Target, beta-phosphoglucomutase from Bacilli: MTTLIKGFVFDLDGVITDTARFHYQAWKKVAHDELGIDINPAVNEKLKGVSRMDSLNVILKFGGKENAYTDTEKREFATEKNDLYKSLIKQMTPADILPGISNFLQAITKAGYPMSLASASRNAPFIIERLELGEYFAAIVDPATLSKGKPDPEIFEKAADLIHSPYADTVGLEDAVAGIEGIQRAGMFAVGVGKPEVLGKADILFPDTAHLDLAKIEAAFAEKRK

Starting binder, a nanobody (VHH): QVQLQESGGGLVQAGGSLRLSCAASGRFLWISAMGWYRQAPGKERELVATIMPLGVAIYADSVRGRFTIARDNAKNTVYLQMNSLNPEDTAVYYCNAHGLLVGDFTMREYWGQGTQVTVSS

A model of the two together, with the target as the first chain:
């Protein structure tokens, strides 16, 4: 039977793994040790999806220290947080793989499809190594080569180019609205992981990673090509 | 320090065969795709074949059915068996690998120096 899919492109966070707890641990320790501020899960919710410097400013505002530090000192704290984050992710193991992902990657490989990773994180190759998933990915986009961020299609286009997959024959997986938009603007088939009220524009949607199903994706892809 | 050591190029008559090999050396935590590109005079470098650690292979249409790529993960070595060679296959062949070194967080792309393949009519 003919397959029309030539490759798969994955986002990292919310699809392969979840690094939010390591970011929180790093911020919590730096905030306590360097700033005298004890953040909590409610503050951490305000940090999700926020740049490193903006995250620091949220923390400083929470602690009443908005004006306590120079820009140079702030950059030093942000660097310290990043160094600690890098240290924490060294502890990652395959237990940090999201449910169902190991089986899903095995199914894609058995079907003969190449895969690449479309992550803006410079740490993504190291994380993949810690998860012991390196053998599945032919390539990982180098963030230094990017000029634009999601929802621009650039990151997905580069990921498909690395595995030599025509965009129209490529399946992209994402858990975020901006990512789904980027995949579709690249001319790719978008698989969403999450809630229909958020990701309803995806070409096919699964409620979580445990429900990912290659045969359903192949069928939906073939149906859309009609 | 990373080195991709290519071997197996040379001169061969049309219809003949060659086998290229490329060994990657360096302190890799992991090597993902390994493969071959080629560049003929006056042309752009183009993919020939690439292979993932678990054996999923991608071939350029111009070589499909004639060339076979394989890898030995224990030796970090990739091979290209080239059969039914024709003069249009004449080019410099470059080994390519993507890898993550010990101590690094970012994967890098590496290239060999190139080996000449010349197919005479």
């Amino acid at each position: 039977m003919t397959t029309l899919i030539k490759g798969f492109v994955f986002d990292l966070d919310g699809v392969i793994t979840d690094t939010a707890r390591f970011h929180y641990q790093a911020w919590k320790k730096v905030a306590h040790d360097e700033l005298g501020i004890d953040i909590n899960p409610a503050v951490n919710e305000k940090l999700k999806g926020v740049s490193r410097m903006d995250s620091l400013n949220v923390i400083l505002k929470f602690g009443g220290k908005e004006n306590a530090y120079t820009d140079t000192e702030k950059r030093e704290f942000a660097t310290e947080k990043n160094d600690l984050y890098k240290s924490l992710i060294k502890q990652m193991t395959p237990a940090d793989i999201l449910p169902g992902i190991s089986n899903f990657l095995q199914a894609i490989t058995k079907a003969g499809y190449p895969m690449s990773l479309a992550s803006a994180s410079r740490n993504a190759p190291f994380i993949i190594e810690r998860l012991e998933l390196g053998e599945y990915f032919a390539a990982i986009v180098d963030p230094a080569t990017l000029s634009k961020g999601k929802p621009d299609p650039e990151i997905f286009e580069k990921a498909a180019d690395l595995i030599h997959s025509p965009y129209a024959d490529t399946v992209g997986l994402e858990d975020a609205v901006a990512g789904i938009e980027g995949i579709q603007r690249a001319g790719m088939f978008a698989v969403g992981v999450g809630k229909p009220e958020v990701l309803g524009k995806a070409d096919i949607l699964f409620p979580d990673t445990a429900h990912l199903d290659l045969a359903k994706i192949e069928a939906a892809f073939a149906e859309k090509r009609k | 320090q990373v080195q991709l050591q290519e071997s197996g190029g040379g001169l061969v008559q049309a219809g003949g065969s060659l086998r290229l090999s490329c060994a990657a050396s360096g302190r890799f935590l992991w090597i993902s795709a390994m493969g071959w590109y080629r560049q003929a005079p006056g042309k752009e470098r183009e993919l020939v074949a690439t292979i993932m650690p678990l054996g999923v292979a991608i071939y350029a249409d111009s070589v499909r059915g004639r060339f076979t790529i394989a890898r030995d993960n224990a030796k970090n070595t990739v091979y290209l068996q080239m059969n039914s060679l024709n003069p249009e296959d004449t080019a410099v062949y470059y080994c390519n690998a993507h890898g993550l070194l010990v101590g690094d967080f970012t994967m890098r792309e590496y290239w060999g120096q190139g080996t000449q393949v010349t197919v005479s009519s």

The site on the target combines helical residues, including Lys86, Pro125, Phe126, Glu129 and Glu135, with loop residues such as Pro114, Arg122, Ala138 and His164. Numbering is sequential along each chain and follows no antibody scheme. All structures and outcomes here are predicted by a model, and no binding has been measured.

## Trial 1: M107V

Binder Met107, in CDR3, rests against target Pro125. With M107V, the model finds binding far less likely. Valine only grazes Pro125, and binder Phe105 loses its backbone hydrogen bond to target Phe126 and its contacts with Ile89 and Asn123. The shorter, branched side chain probably supports the loop less well.

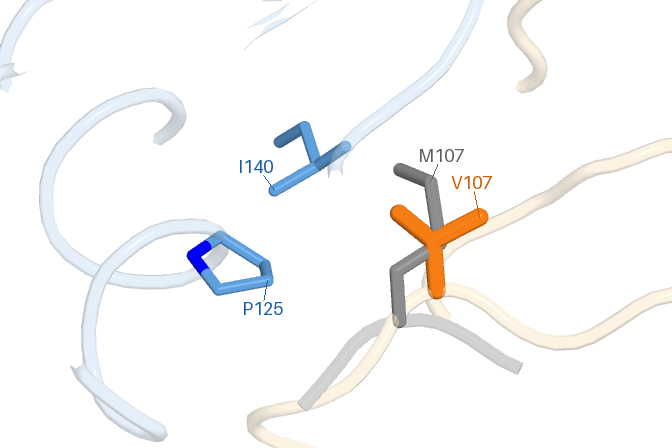
M107V near target Pro125 and Ile140, with the old side chain in gray, the new one in orange and target residues in blue. In every panel, a dashed line is a polar contact in that particular model; a bond that most other predictions lack is treated as absent in the text.

## Trial 2: L54I/F105Y

Binder Leu54, in CDR2, contacts target Thr109, Glu135 and Tyr136. Phe105, in CDR3, lies against target Lys86, Ile89, Asn123 and Phe126. The double mutant is much less likely to bind, by the model.

Tyr105 keeps the old contacts and adds a hydrogen bond to the Lys86 backbone. Ile54 loses Tyr136, while binder Leu29 and Leu100 leave target Glu129. Isoleucine's branching near the backbone may fit poorly, though neither mutation is isolated.

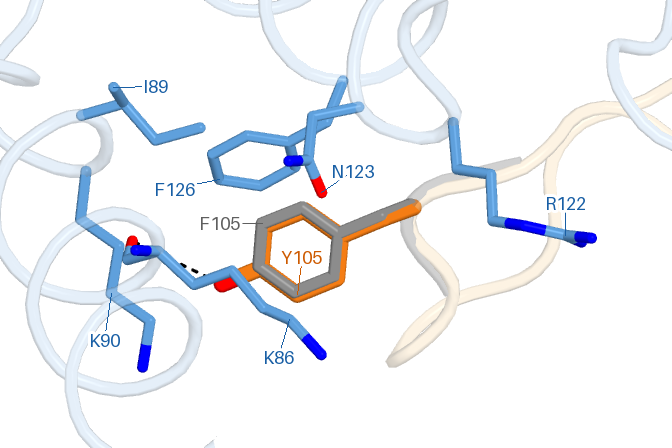
F105Y beside target Lys86, Ile89, Asn123 and Phe126.

## Trial 3: S32D

Binder Ser32, in CDR1, touches target Ala138 and hydrogen-bonds to its backbone. Aspartate here makes predicted binding far less likely. The model cannot place this variant reliably, so its contacts are unknown. A larger, charged group may be hard to accommodate so near the target backbone.

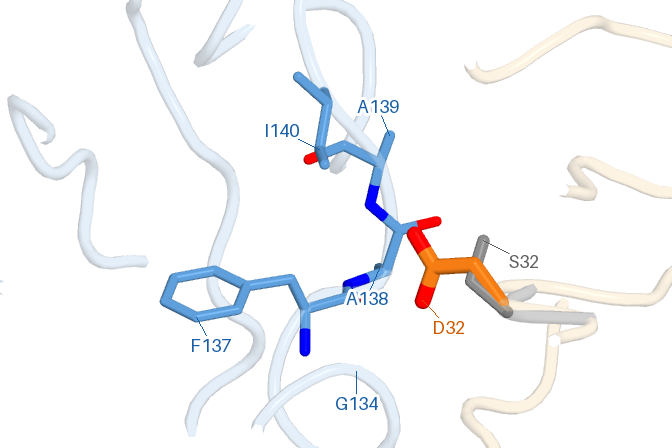
S32D laid onto the earlier design's pose, near target Phe137, Ala138 and Ala139.

## Trial 4: H98Y/F105Y

In CDR3, binder His98 only brushes target Ala138 and Leu162, while Phe105 occupies the patch around target Lys86 and Phe126. By the model, this variant is more likely to bind, and it becomes the current lead.

Tyr98 settles against target Ala139 and Leu162, and binder Met107 also reaches Ala139. Tyr105 keeps the backbone hydrogen bond to Phe126 but loses Ile89. The larger ring at 98 plausibly fills a nonpolar gap, although the gain belongs to the pair.

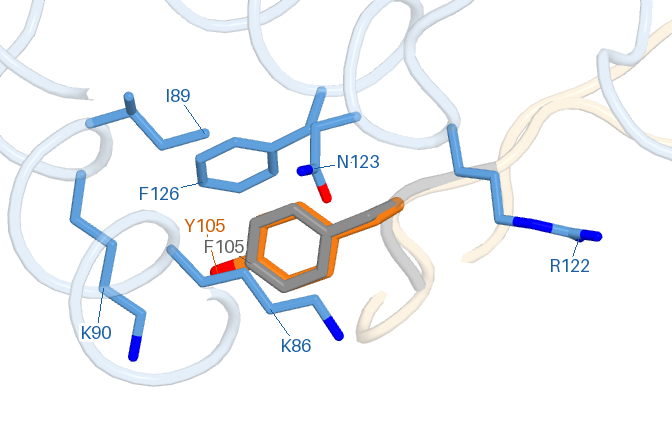
F105Y with target Lys86, Asn123 and Phe126.

## Trial 5: S32G

In the current lead, binder Ser32 touches target Ala138 and hydrogen-bonds to the Phe137 backbone. Removing its side chain raises the modelled likelihood of binding, and S32G is carried forward.

Gly32 makes only faint contact with those residues, while binder Met52 gains contact with target Pro114. Together with the aspartate result, this suggests that close approach matters more here than a hydrogen bond.

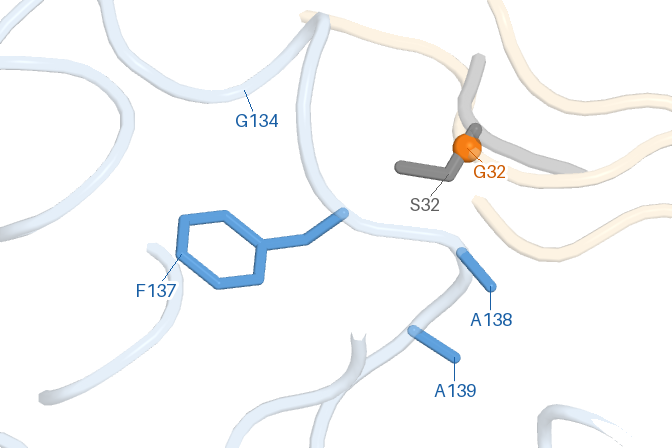
S32G next to target Phe137 and Ala138.

## Trial 6: L29S/G99A/T106E

Binder Leu29, in CDR1, touches target Glu129. In CDR3, Gly99 has no lasting target contact, and Thr106 hydrogen-bonds to the backbone of target Arg122. The model rates the triple mutant more likely to bind, making it the current lead.

Glu106 forms a salt bridge with Arg122, and binder Tyr105 gains a hydrogen bond to the target Lys86 backbone. Ser29 still touches Glu129, and Ala99 still lacks a steady partner. Charge pairing is the most evident explanation, but the other mutations may contribute.

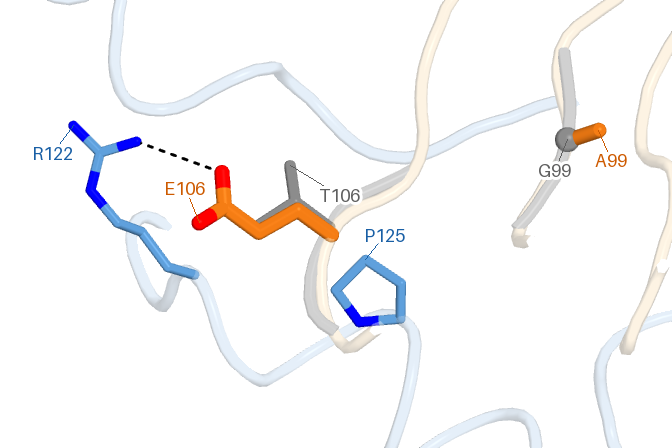
T106E and G99A near target Arg122 and Pro125.

## Trial 7: G32D/T50V/Y105M

Binder Gly32 skims target Phe137 and Ala138, and Thr50, in CDR2, skims target His164. Tyr105 contacts target Lys86, Ile89 and Phe126. Binding becomes far less likely in the model, which finds no dependable placement for the binder. Asp32 had this effect alone in trial 3, so little can be inferred about Val50 or Met105.

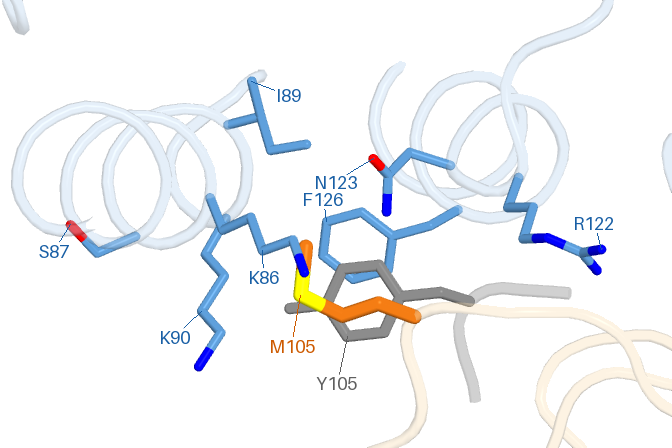
Y105M near target Lys86, Ile89 and Phe126.

## Trial 8: M52F/Y105F

Binder Met52, in CDR2, lies against target Pro114 and Ala138, and Tyr105 hydrogen-bonds to the target Lys86 backbone. The model judges this pair less likely to bind than the current lead.

Phe105 keeps the ring contacts but lacks the hydroxyl for that bond. Phe52 additionally reaches target Ile163, which binder Ile58 loses, and binder Tyr37 no longer lies against target His164. The missing hydroxyl, crowding by the rigid ring at 52, or both could be responsible.

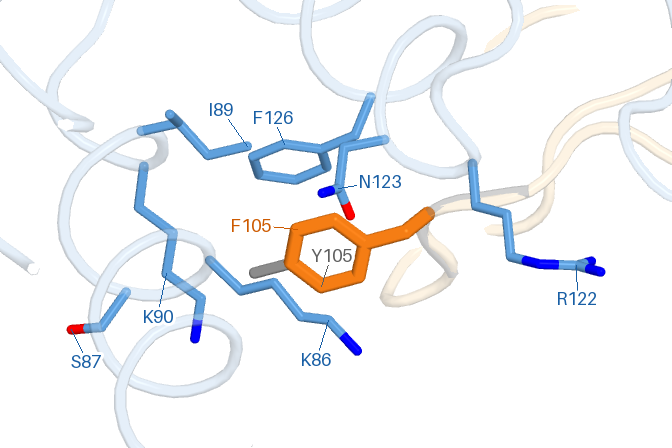
Y105F beside target Lys86, Ile89, Asn123 and Phe126.

## Trial 9: L54F/Y105K

Binder Leu54 touches target Thr109, Glu135 and Tyr136, while Tyr105 sits against target Lys86, Ile89 and Phe126. The predicted chance of binding falls sharply with these mutations.

Phe54 retains leucine's partners. Lys105 loses the tyrosine's contacts and brings a positive charge close to Lys86, and binder Glu106 loses some contact with target Arg122. Repulsion and the missing ring are the likelier causes, though Phe54 is not tested alone.

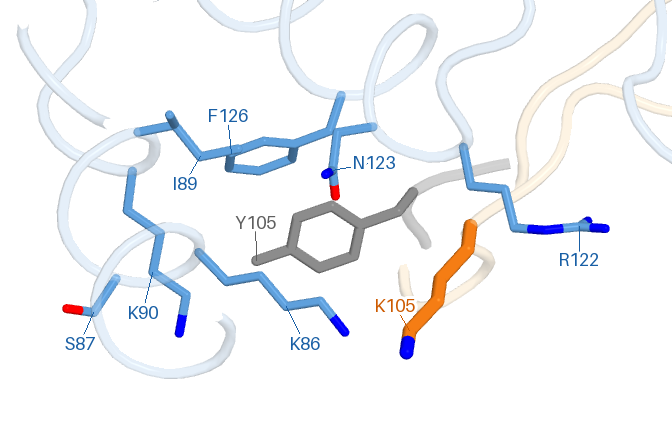
Y105K near target Lys86, Arg122 and Phe126.

## Trial 10: M52F/Y105F/E106T

Binder Met52 contacts target Pro114 and Ala138, Tyr105 bonds to the target Lys86 backbone, and Glu106 pairs with target Arg122. This combination is far less likely to bind, according to the model.

Phe52 and Phe105 make the same contacts as in trial 8, and Thr106 trades the salt bridge for a hydrogen bond to the Arg122 backbone. E106T is the only difference from that trial, so the steeper drop supports a contribution from the charge pair.

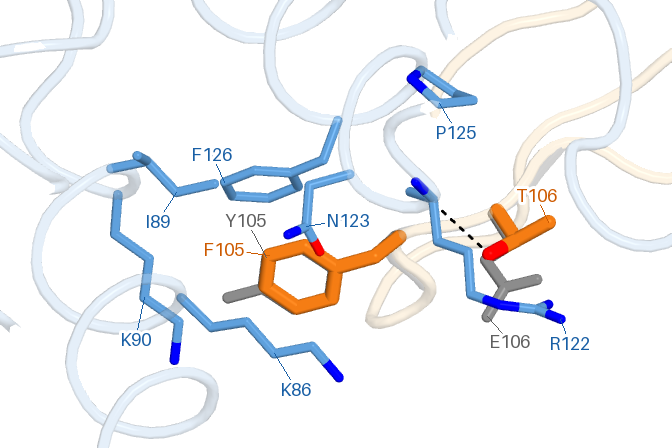
Y105F and E106T with target Lys86, Arg122 and Phe126.

## Trial 11: L54Y

Binder Leu54 rests on target Thr109, Glu135 and Tyr136. With tyrosine in its place, the model finds binding about as likely as before, and the current lead stays.

Tyr54 exchanges Glu135 for target Met115 and hydrogen-bonds to the backbones of Tyr113 and Met115. Losses elsewhere, including binder Ser29 with target Glu129 and binder Val56 with Tyr113, may offset these bonds. The position evidently has room for a ring.

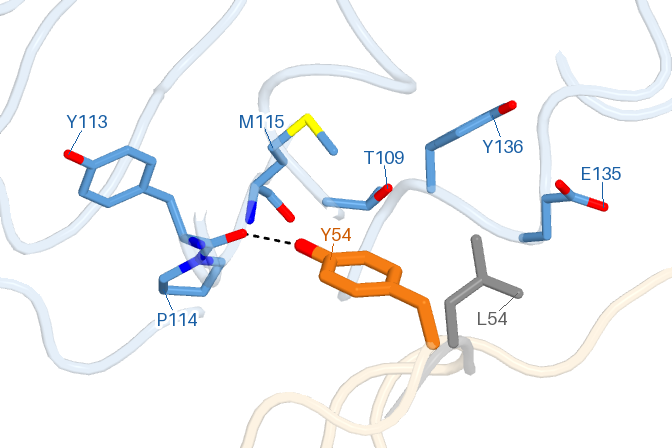
L54Y among target Thr109, Tyr113, Met115, Glu135 and Tyr136.

## Trial 12: M52Y/P53Y

In CDR2, binder Met52 touches target Pro114 and Ala138, and Pro53 touches target Glu135. The double tyrosine variant is predicted to be much less likely to bind.

Both tyrosines keep the original partners, and the only loss is between binder Val56 and target Tyr113, so the contacts do not explain the drop. Added bulk or the loss of proline's backbone constraint may disturb the loop.

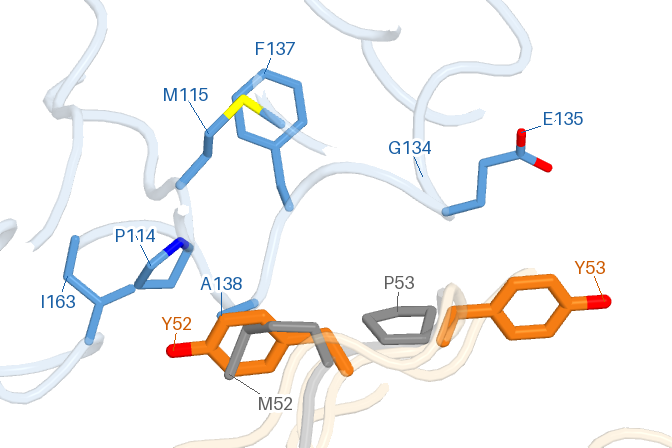
M52Y and P53Y near target Pro114, Glu135 and Ala138.

## Trial 13: I58V

Binder Ile58, in CDR2, contacts target Pro114 and Ile163. Shortening it to valine leaves the modelled likelihood of binding essentially unchanged, and the current lead keeps isoleucine. Val58 holds Pro114 but loses Ile163, while binder Val56 gains target Thr109. The reach to Ile163 appears dispensable.

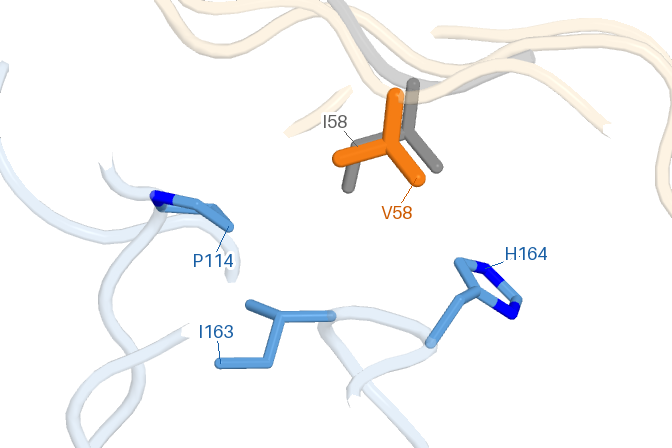
I58V beside target Pro114, Ile163 and His164.

## Trial 14: T50N/Y98M/Y105W

Binder Thr50 lightly touches target His164, Tyr98 lies against target Ala139 and Leu162, and Tyr105 is hydrogen-bonded to target Lys86 and Phe126. By the model, these mutations make binding less likely.

Asn50 makes firmer contact with His164, but Met98 loses Leu162. Trp105 covers the same patch as tyrosine without its hydrogen bonds, perhaps because the larger ring displaces the loop. The individual effects cannot be separated.

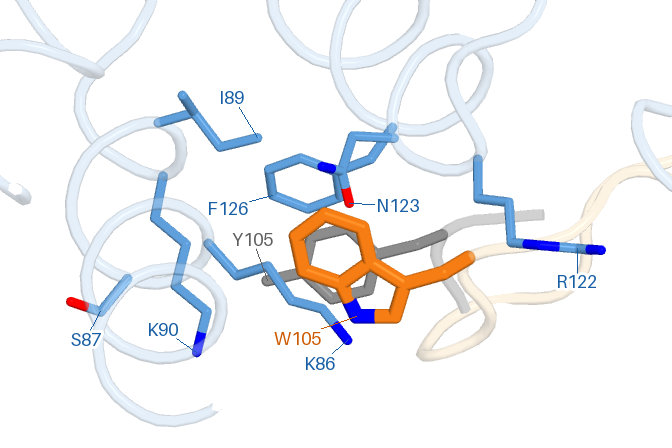
Y105W against target Lys86, Ile89, Asn123 and Phe126.

## Trial 15: L100P/E106M

In CDR3, binder Leu100 contacts target Pro125 and Glu129, and Glu106 forms the salt bridge with target Arg122. The resulting design is less likely to bind in the model's estimate.

Pro100 keeps only Pro125. Met106 touches Arg122 and target Pro143 but has no charge to pair. Binder Tyr105 also loses its hydrogen bonds and its contact with target Ile89, suggesting a shifted loop that either mutation could cause.

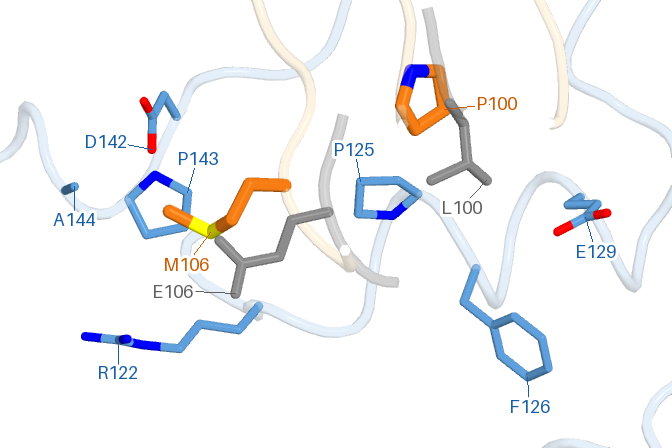
E106M and L100P near target Arg122, Pro125, Glu129 and Pro143.

## Final design

The best design is the lead from trial 6, which carries L29S/S32G/H98Y/G99A/F105Y/T106E. By the model, it is far more likely to bind than the starting nanobody, and its interface is predicted with confidence.

Final sequence: QVQLQESGGGLVQAGGSLRLSCAASGRFSWIGAMGWYRQAPGKERELVATIMPLGVAIYADSVRGRFTIARDNAKNTVYLQMNSLNPEDTAVYYCNAYALLVGDYEMREYWGQGTQVTVSS

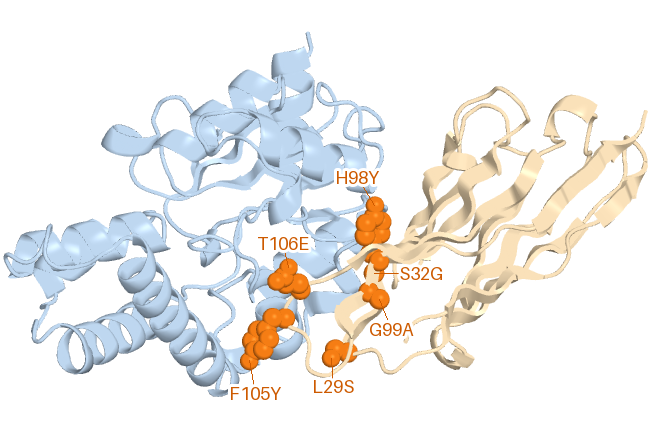
The final complex, with the target in pale blue, the binder in pale orange and side chains that differ from the start as orange spheres.

## What the predictions favor

In CDR3, the predictions favor tyrosine at 105 against target Lys86, Ile89 and Phe126, glutamate at 106 opposite Arg122, and methionine at 107 over Pro125. Tyrosine at 98 appears to suit target Ala139 and Leu162, although it is never tested alone.

In CDR1, glycine is preferred at 32, close to the target backbone. Binder Trp30, against target Ile128, Glu129 and Ile140, and Ala33, backbone-bonded to Ala138, also carry the interface but are never varied. The same holds for framework Tyr37 and Leu47 at target His164. CDR2 supplies largely nonpolar contacts through Met52, Pro53 and Val56, and accepts leucine or tyrosine at 54 and isoleucine or valine at 58.

The clearest things to avoid are aspartate at 32 and valine at 107. On evidence from combined mutations, the predictions also disfavor aromatic rings at 52 and 53, isoleucine at 54, proline at 100, a positive charge at 105 and loss of the negative charge at 106.